# Mutating a minibinder against a Bacillaceae YppE family protein

The target is a YppE family protein from Bacillaceae, possibly a single domain of it: MKIEELIIGTEKMKDYLTKTDEIYESVRETKEEADFYSTIKPFVDEIHEYSEQWCEQASNWVKENKPRNIYPQQLDAAKENLREICVQAFFPKTSYSRFKHNVHSINYTLEKLLTEIRKKEK

The starting design is an 87-residue minibinder: MKKFKDLKKQLKRIFKNILKALPEDDDEFKKALKKVFKTFKKEGDKDNPDIKKAIKKLKKLAKKVKDPLVQVLLKLLIDILQEFLSD

A model of the two together, with the target as the first chain:
Amino acid sequence: MKIEELIIGTEKMKDYLTKTDEIYESVRETKEEADFYSTIKPFVDEIHEYSEQWCEQASNWVKENKPRNIYPQQLDAAKENLREICVQAFFPKTSYSRFKHNVHSINYTLEKLLTEIRKKEK
Amino acid sequence: MKKFKDLKKQLKRIFKNILKALPEDDDEFKKALKKVFKTFKKEGDKDNPDIKKAIKKLKKLAKKVKDPLVQVLLKLLIDILQEFLSD
């Protein structure tokens, strides 16, 4: 597995997180119901499938390289959290502070992984 | 009850999306899910034992689901119903 592919993949996870957060803010403001077949399902299915692939690749890298500051369990938690909030974003019943905490938590894990990967590139 | 009407609207929306996400030939699961929603739709009483039975059945159904989108939608539905009952 190439380190460049993992960097690109982790940046893609961050992009999904940003898009999820944007959906949440938009739905809270407009209260507009998204269409299941054209909007919800393709967005969620893409994230659910990609996050599984990413988590496997990222976990394997962490197990092989054993960086001090990140563990496979944290990567799994970030994956599971994103898989939940990318759905919740369309149904803003979740409190604003809880949703934003989840966004920040996922971003923190993704940024920590990028930091550790970039250390190994040196 | 203003809060209950808003809650019913949100539950109906989530329920419809679960039905759309399920395979078309999963009639027994869909029938069970529709029965649960019908029970809740009739009733605003927090102490109604039929609503508590409905949540218990939803939790059992959620354990059988393999589709991750359906899993998350069912979890959201259950969480909303439980919050309604707990005040």

All structures and binding outcomes here are computed predictions, not measurements.

## Round 1: P68L

P68L leaves predicted binding essentially unchanged. The binder's Pro68, in helix 4, rests against His48 of the target, and leucine does the same. The longer side chain finds no additional partner, so the starting sequence remains the working design.

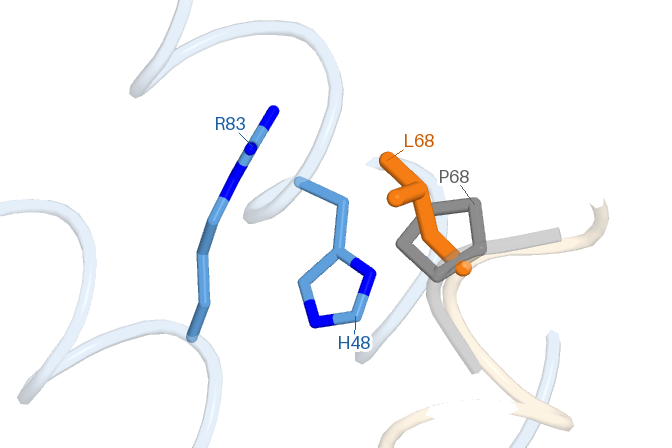
P68L near target His48 and Arg83, with the old side chain in gray, the new one in orange and target residues in blue. Here and below, any dashes link polar atoms that lie close in one sampled model; the text goes by what most predictions agree on, which may be fewer bonds.

## Round 2: L76R

With L76R, predicted binding is reduced. Leu76, further along binder helix 4, lies against the target's Phe91. Arginine instead leans on target Gln88 and hydrogen-bonds to the backbone of Phe91. That polar bond apparently does not make up for the lost nonpolar contact, and leucine stays.

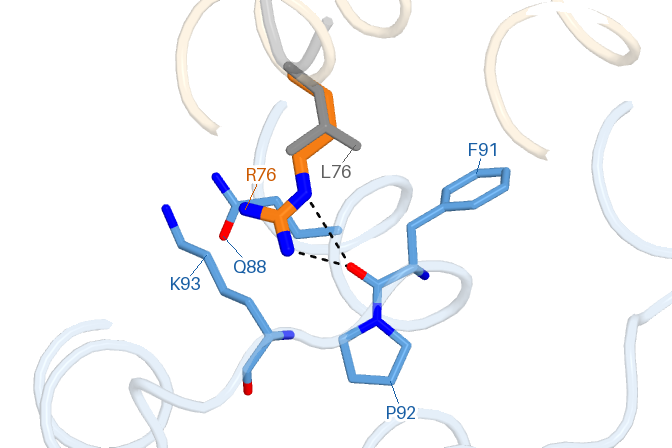
L76R with target Gln88, Phe91, Pro92 and Lys93.

## Round 3: L69T

Predicted binding is reduced by L69T. The binder's Leu69, in helix 4, reaches across target Phe36, Lys41, Val44 and Val87, a largely hydrophobic patch. Threonine is shorter and more polar, and holds on to Phe36 alone, which probably explains the loss. A salt bridge appears between binder Lys16 and target Glu33 without rescuing the variant, and the mutation is dropped.

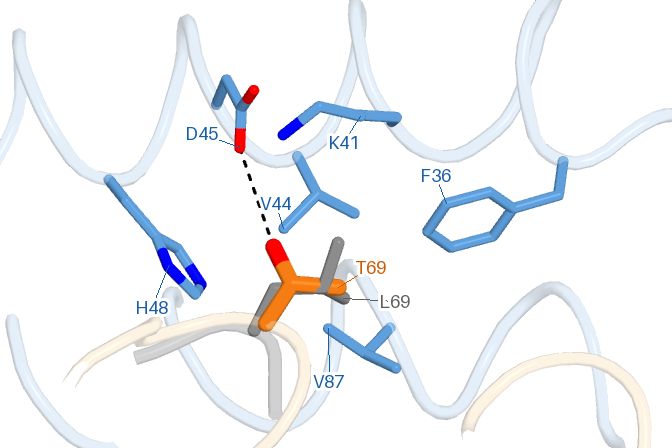
L69T among target Phe36, Lys41, Val44, Asp45, His48 and Val87.

## Round 4: V72N

V72N improves predicted binding. Val72, in binder helix 4, touches the target's Glu84 and Val87. Asparagine keeps those contacts and adds a hydrogen bond to the backbone of target Arg83, although the binder's Leu69 slips out of contact with Val87. The likely benefit is that a compact amide can reach a backbone partner while still filling the space valine occupied. V72N is carried into the working design.

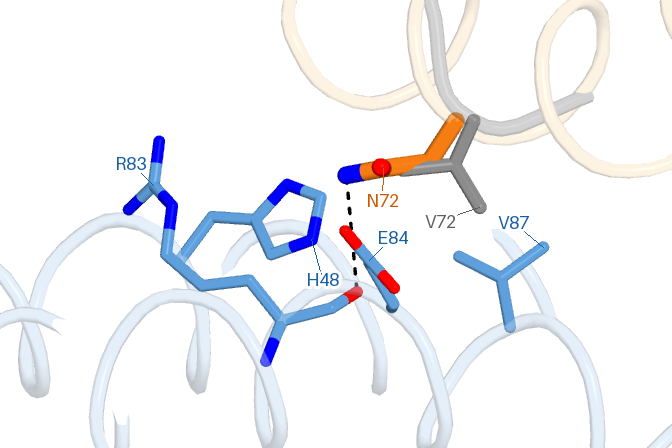
V72N beside target His48, Arg83, Glu84 and Val87.

## Round 5: K20I

K20I sharply reduces predicted binding. Lys20, in binder helix 1, lies along the target's Phe36 and Tyr37. Isoleucine touches the same rings, and its backbone even gains a hydrogen bond to Tyr37, so the contacts do not explain the drop. A long, flexible chain with a charged tip may simply suit this aromatic surface better than a branched hydrocarbon. Lysine is retained.

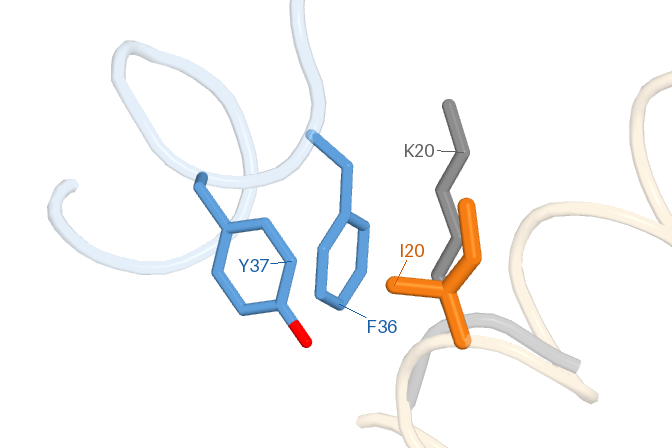
K20I against target Phe36 and Tyr37.

## Round 6: A21H

For A21H, predicted binding is greatly reduced. The binder's Ala21, also in helix 1, meets target Phe36 with just a methyl group. The histidine variant cannot be placed reliably on the target, so there are no new contacts to interpret. My guess is that an imidazole ring is too bulky for so close an approach, and the working design keeps alanine.

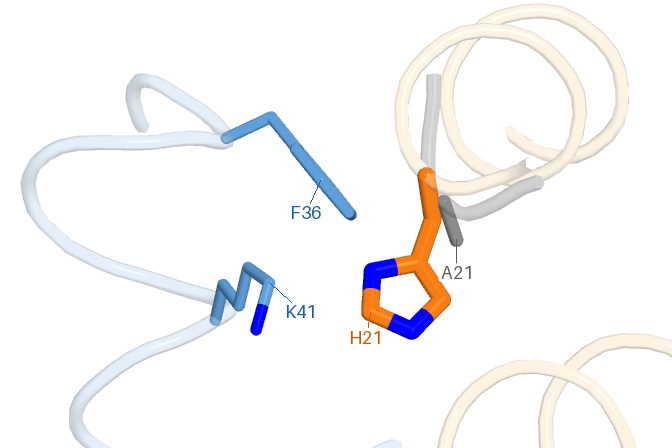
A21H near target Phe36 and Lys41.

## Round 7: R13K

R13K makes no real difference to predicted binding. Arg13, in binder helix 1, touches target Glu33 and Phe91, forms a salt bridge with Glu33 and hydrogen-bonds to the backbone of Phe90. Lysine retains only a simple contact with Glu33. That so much can go at no evident cost suggests these interactions contribute less than their appearance implies. With nothing gained, arginine stays.

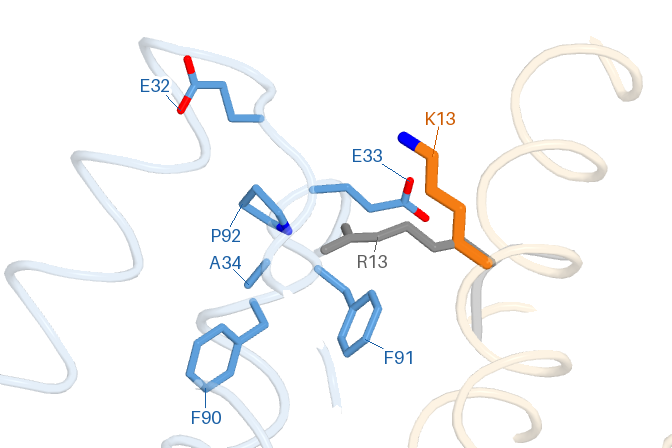
R13K with target Glu32, Glu33, Ala34, Phe90, Phe91 and Pro92.

## Round 8: L76E

L76E reduces predicted binding. Like arginine before it, glutamate gives up the leucine's contact with target Phe91 and settles against Gln88. Binder Asn72 also loses its hydrogen bond to the target backbone, and binder Glu83 loses a salt bridge it makes to target Arg98 in the working design. Binder Lys16 again pairs with target Glu33.

Since either charge does poorly at position 76, the common cause is plausibly the loss of packing against Phe91. The mutation is not kept.

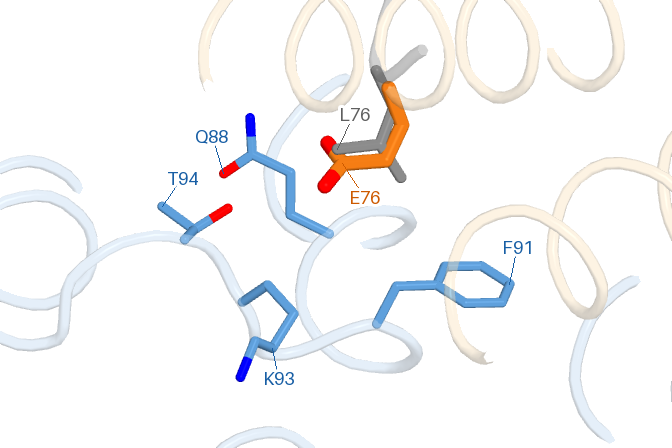
L76E with target Gln88, Phe91, Lys93 and Thr94.

## Round 9: L73M

Predicted binding is about the same with L73M. Leu73, in binder helix 4, spans the target's Val87 and Phe91. Methionine keeps Phe91 but lets go of Val87, as does the neighboring binder residue Asn72. A flexible hydrophobic side chain of similar size seems an adequate substitute, but it offers no advantage and is not adopted.

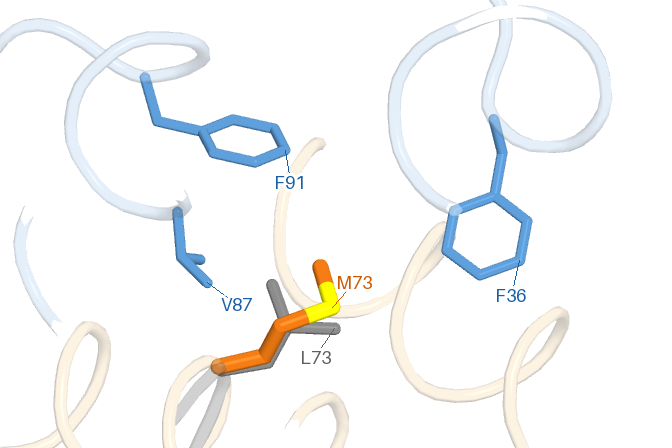
L73M near target Phe36, Val87 and Phe91.

## Round 10: D79N

After D79N, predicted binding is effectively unchanged. Neither aspartate nor asparagine at this position in binder helix 4 makes a persistent contact with the target, so removing the charge has little to act on. The binder's Lys75 loses its contact with target Glu84, with no evident penalty. The working design stays as it is.

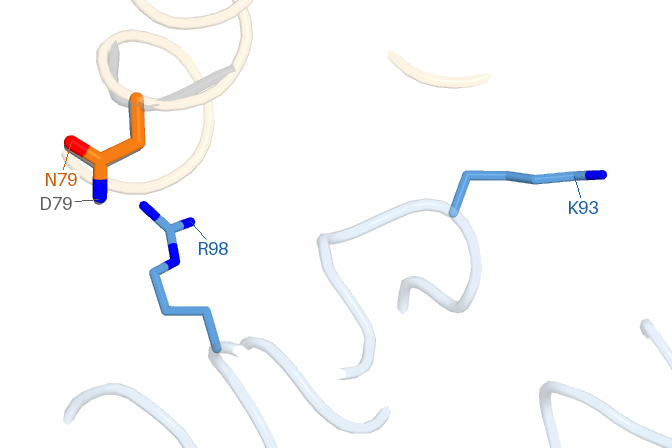
D79N with target Lys93 and Arg98.

## Round 11: L73A

With L73A, predicted binding is severely reduced. Alanine removes most of the binder side chain that covers target Val87 and Phe91, and the prediction no longer settles on a trustworthy complex. Taken with the tolerance for methionine, this suggests that position 73 needs hydrophobic bulk, whether to cover the target or to support the binder's own fold. Leucine remains.

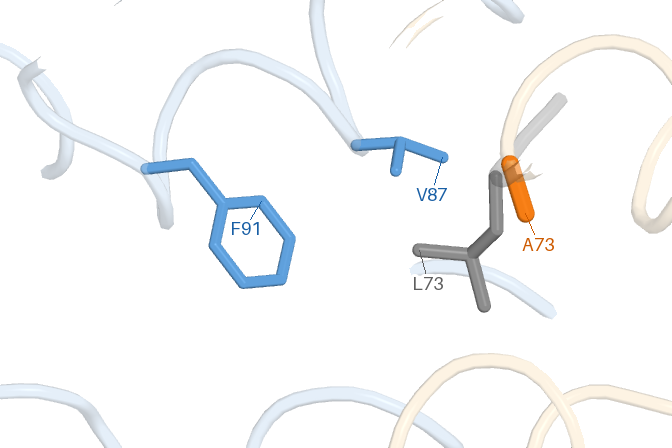
L73A beside target Val87 and Phe91.

## Round 12: L69I

L69I reduces predicted binding. In the working design, the binder's Leu69 touches target Phe36, Lys41 and Val44, and isoleucine touches the very same residues, so a change of partners cannot be the reason. Isoleucine, like threonine, branches at the beta carbon, which may fit this patch or the binder helix less comfortably. Hydrophobicity alone does not seem sufficient, and the mutation is set aside.

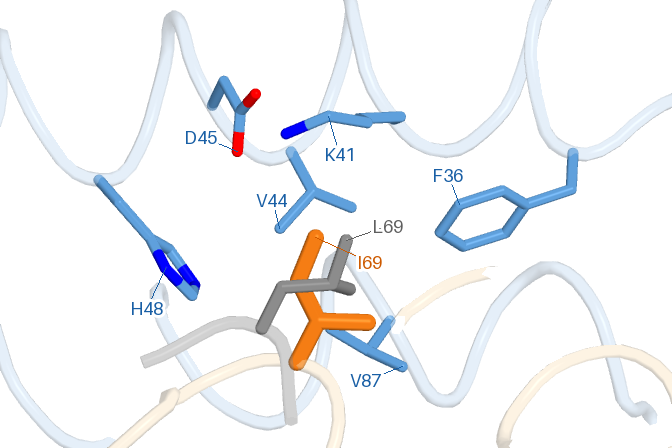
L69I among target Phe36, Lys41, Val44, Asp45, His48 and Val87.

## Round 13: I80N

I80N leaves predicted binding much as it was. Ile80, in binder helix 4, touches target Lys93 in the starting design but has no stable partner in the working design, and asparagine only grazes target Thr94. Elsewhere, binder Gln10 gains contact with target Phe91 and a hydrogen bond to the backbone of Lys93, while binder Glu83 loses its salt bridge to target Arg98. These shifts may offset each other or simply matter little. Isoleucine is kept.

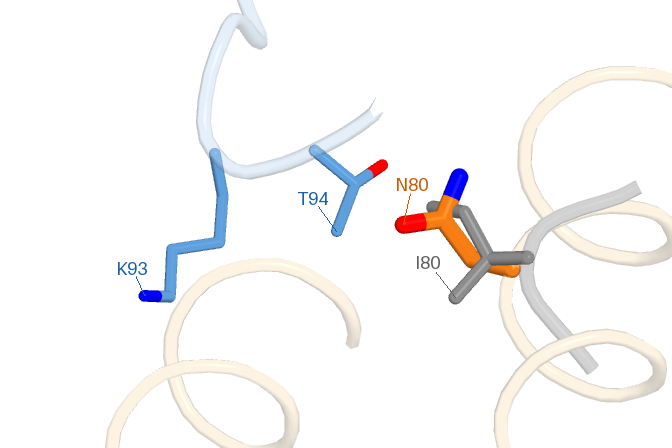
I80N near target Lys93 and Thr94.

## Round 14: L69K

Predicted binding is drastically reduced by L69K. No dependable bound arrangement emerges for this variant. Lysine would bring a positive charge to the patch formed by target Phe36, Val44 and the similarly charged Lys41, which is probably unfavorable. Considering threonine and isoleucine too, the site appears to select for both the shape and the nonpolar character of the binder's Leu69, which stays.

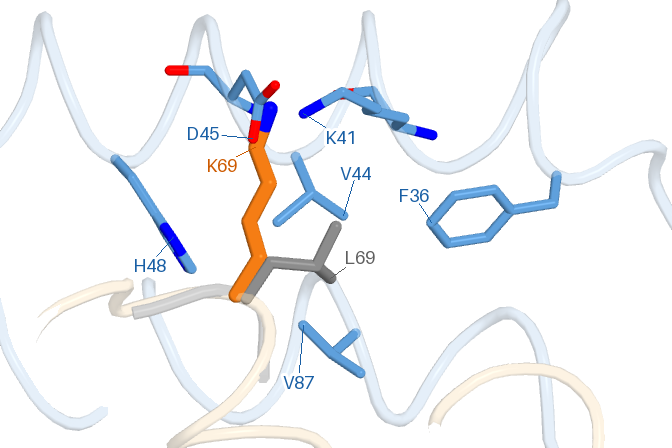
L69K, laid onto the earlier design's pose, with target Phe36, Lys41, Val44, Asp45, His48 and Val87.

## Round 15: L76T

With L76T, predicted binding is improved. Threonine preserves the leucine's contact with target Phe91 and adds Gln88, whereas arginine and glutamate reach Gln88 only at the expense of packing on the phenylalanine. A small, uncharged side chain with both a methyl and a hydroxyl seems well matched to this border between aromatic and polar surface.

The surroundings adjust too: binder Leu7 now meets target Lys93, binder Gln10 meets Phe91 and binder Glu83 meets Ser95, while binder Arg13 loses its salt bridge to Glu33. Some of the gain may come from this resettling. L76T joins V72N in the working design.

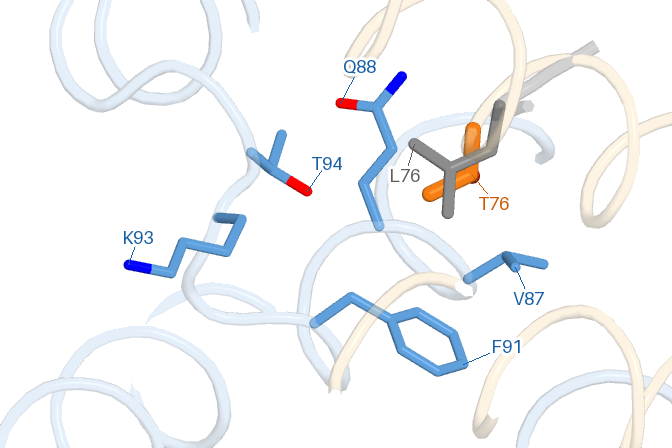
L76T with target Val87, Gln88, Phe91, Lys93 and Thr94.

## Round 16: E83N

E83N has no appreciable effect on predicted binding. The binder's Glu83, in helix 4, touches target Ser95. Asparagine keeps that contact, adds target Thr94 and hydrogen-bonds to the backbone of Lys93. Binder Asp79 also engages, touching target Thr94, bonding to the Ser95 backbone and forming a salt bridge with Arg98. The richer network brings no net gain, perhaps because these polar groups are about equally well satisfied by water. The mutation is not carried forward.

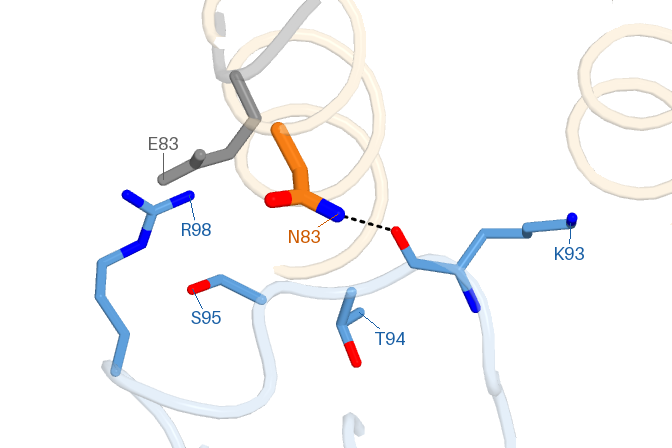
E83N with target Lys93, Thr94, Ser95 and Arg98.

## The final design

The best design overall is V72N+L76T, with a confidently modelled interface and predicted binding much improved over the start: MKKFKDLKKQLKRIFKNILKALPEDDDEFKKALKKVFKTFKKEGDKDNPDIKKAIKKLKKLAKKVKDPLVQNLLKTLIDILQEFLSD

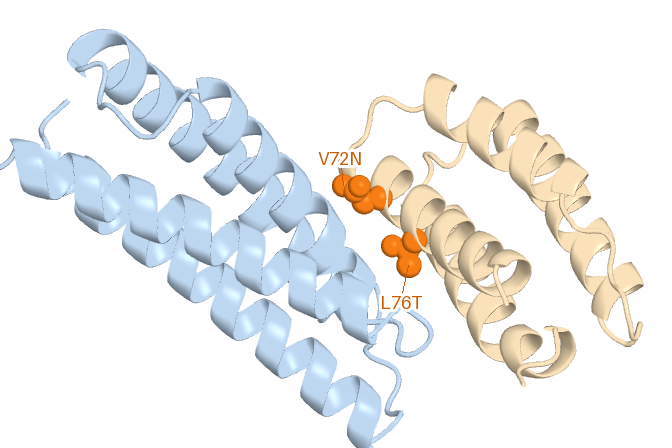
The whole final complex, with the target in pale blue, the binder in pale orange and the side chains that differ from the start as orange spheres.

## What this target wants from a binder

The predictions favor a binder whose helices 1 and 4 cover the target's hydrophobic surface around Phe36, Val44, Val87 and Phe91. Binder position 69 does best as leucine, facing target Phe36, Lys41 and Val44, and position 73 needs a sizable hydrophobic side chain, leucine or methionine, against target Phe91. In helix 1, the models prefer the small Ala21 next to target Phe36, and Lys20 along Phe36 and Tyr37, though each was compared with only one alternative.

At the border of that surface, the predicted gains come from compact, uncharged polar residues that keep the existing packing. Binder Asn72 bonds to the backbone of target Arg83 while staying against Glu84 and Val87, and binder Thr76 touches both Gln88 and Phe91 of the target.

The predictions argue against charge at binder position 76, lysine or beta branching at 69, truncation at 73, a bulky ring at 21 and isoleucine at 20. Binder positions 13, 68, 79, 80 and 83 tolerate the substitutions tried, and extra hydrogen bonds or salt bridges at the periphery are not, by themselves, a sign of better predicted binding.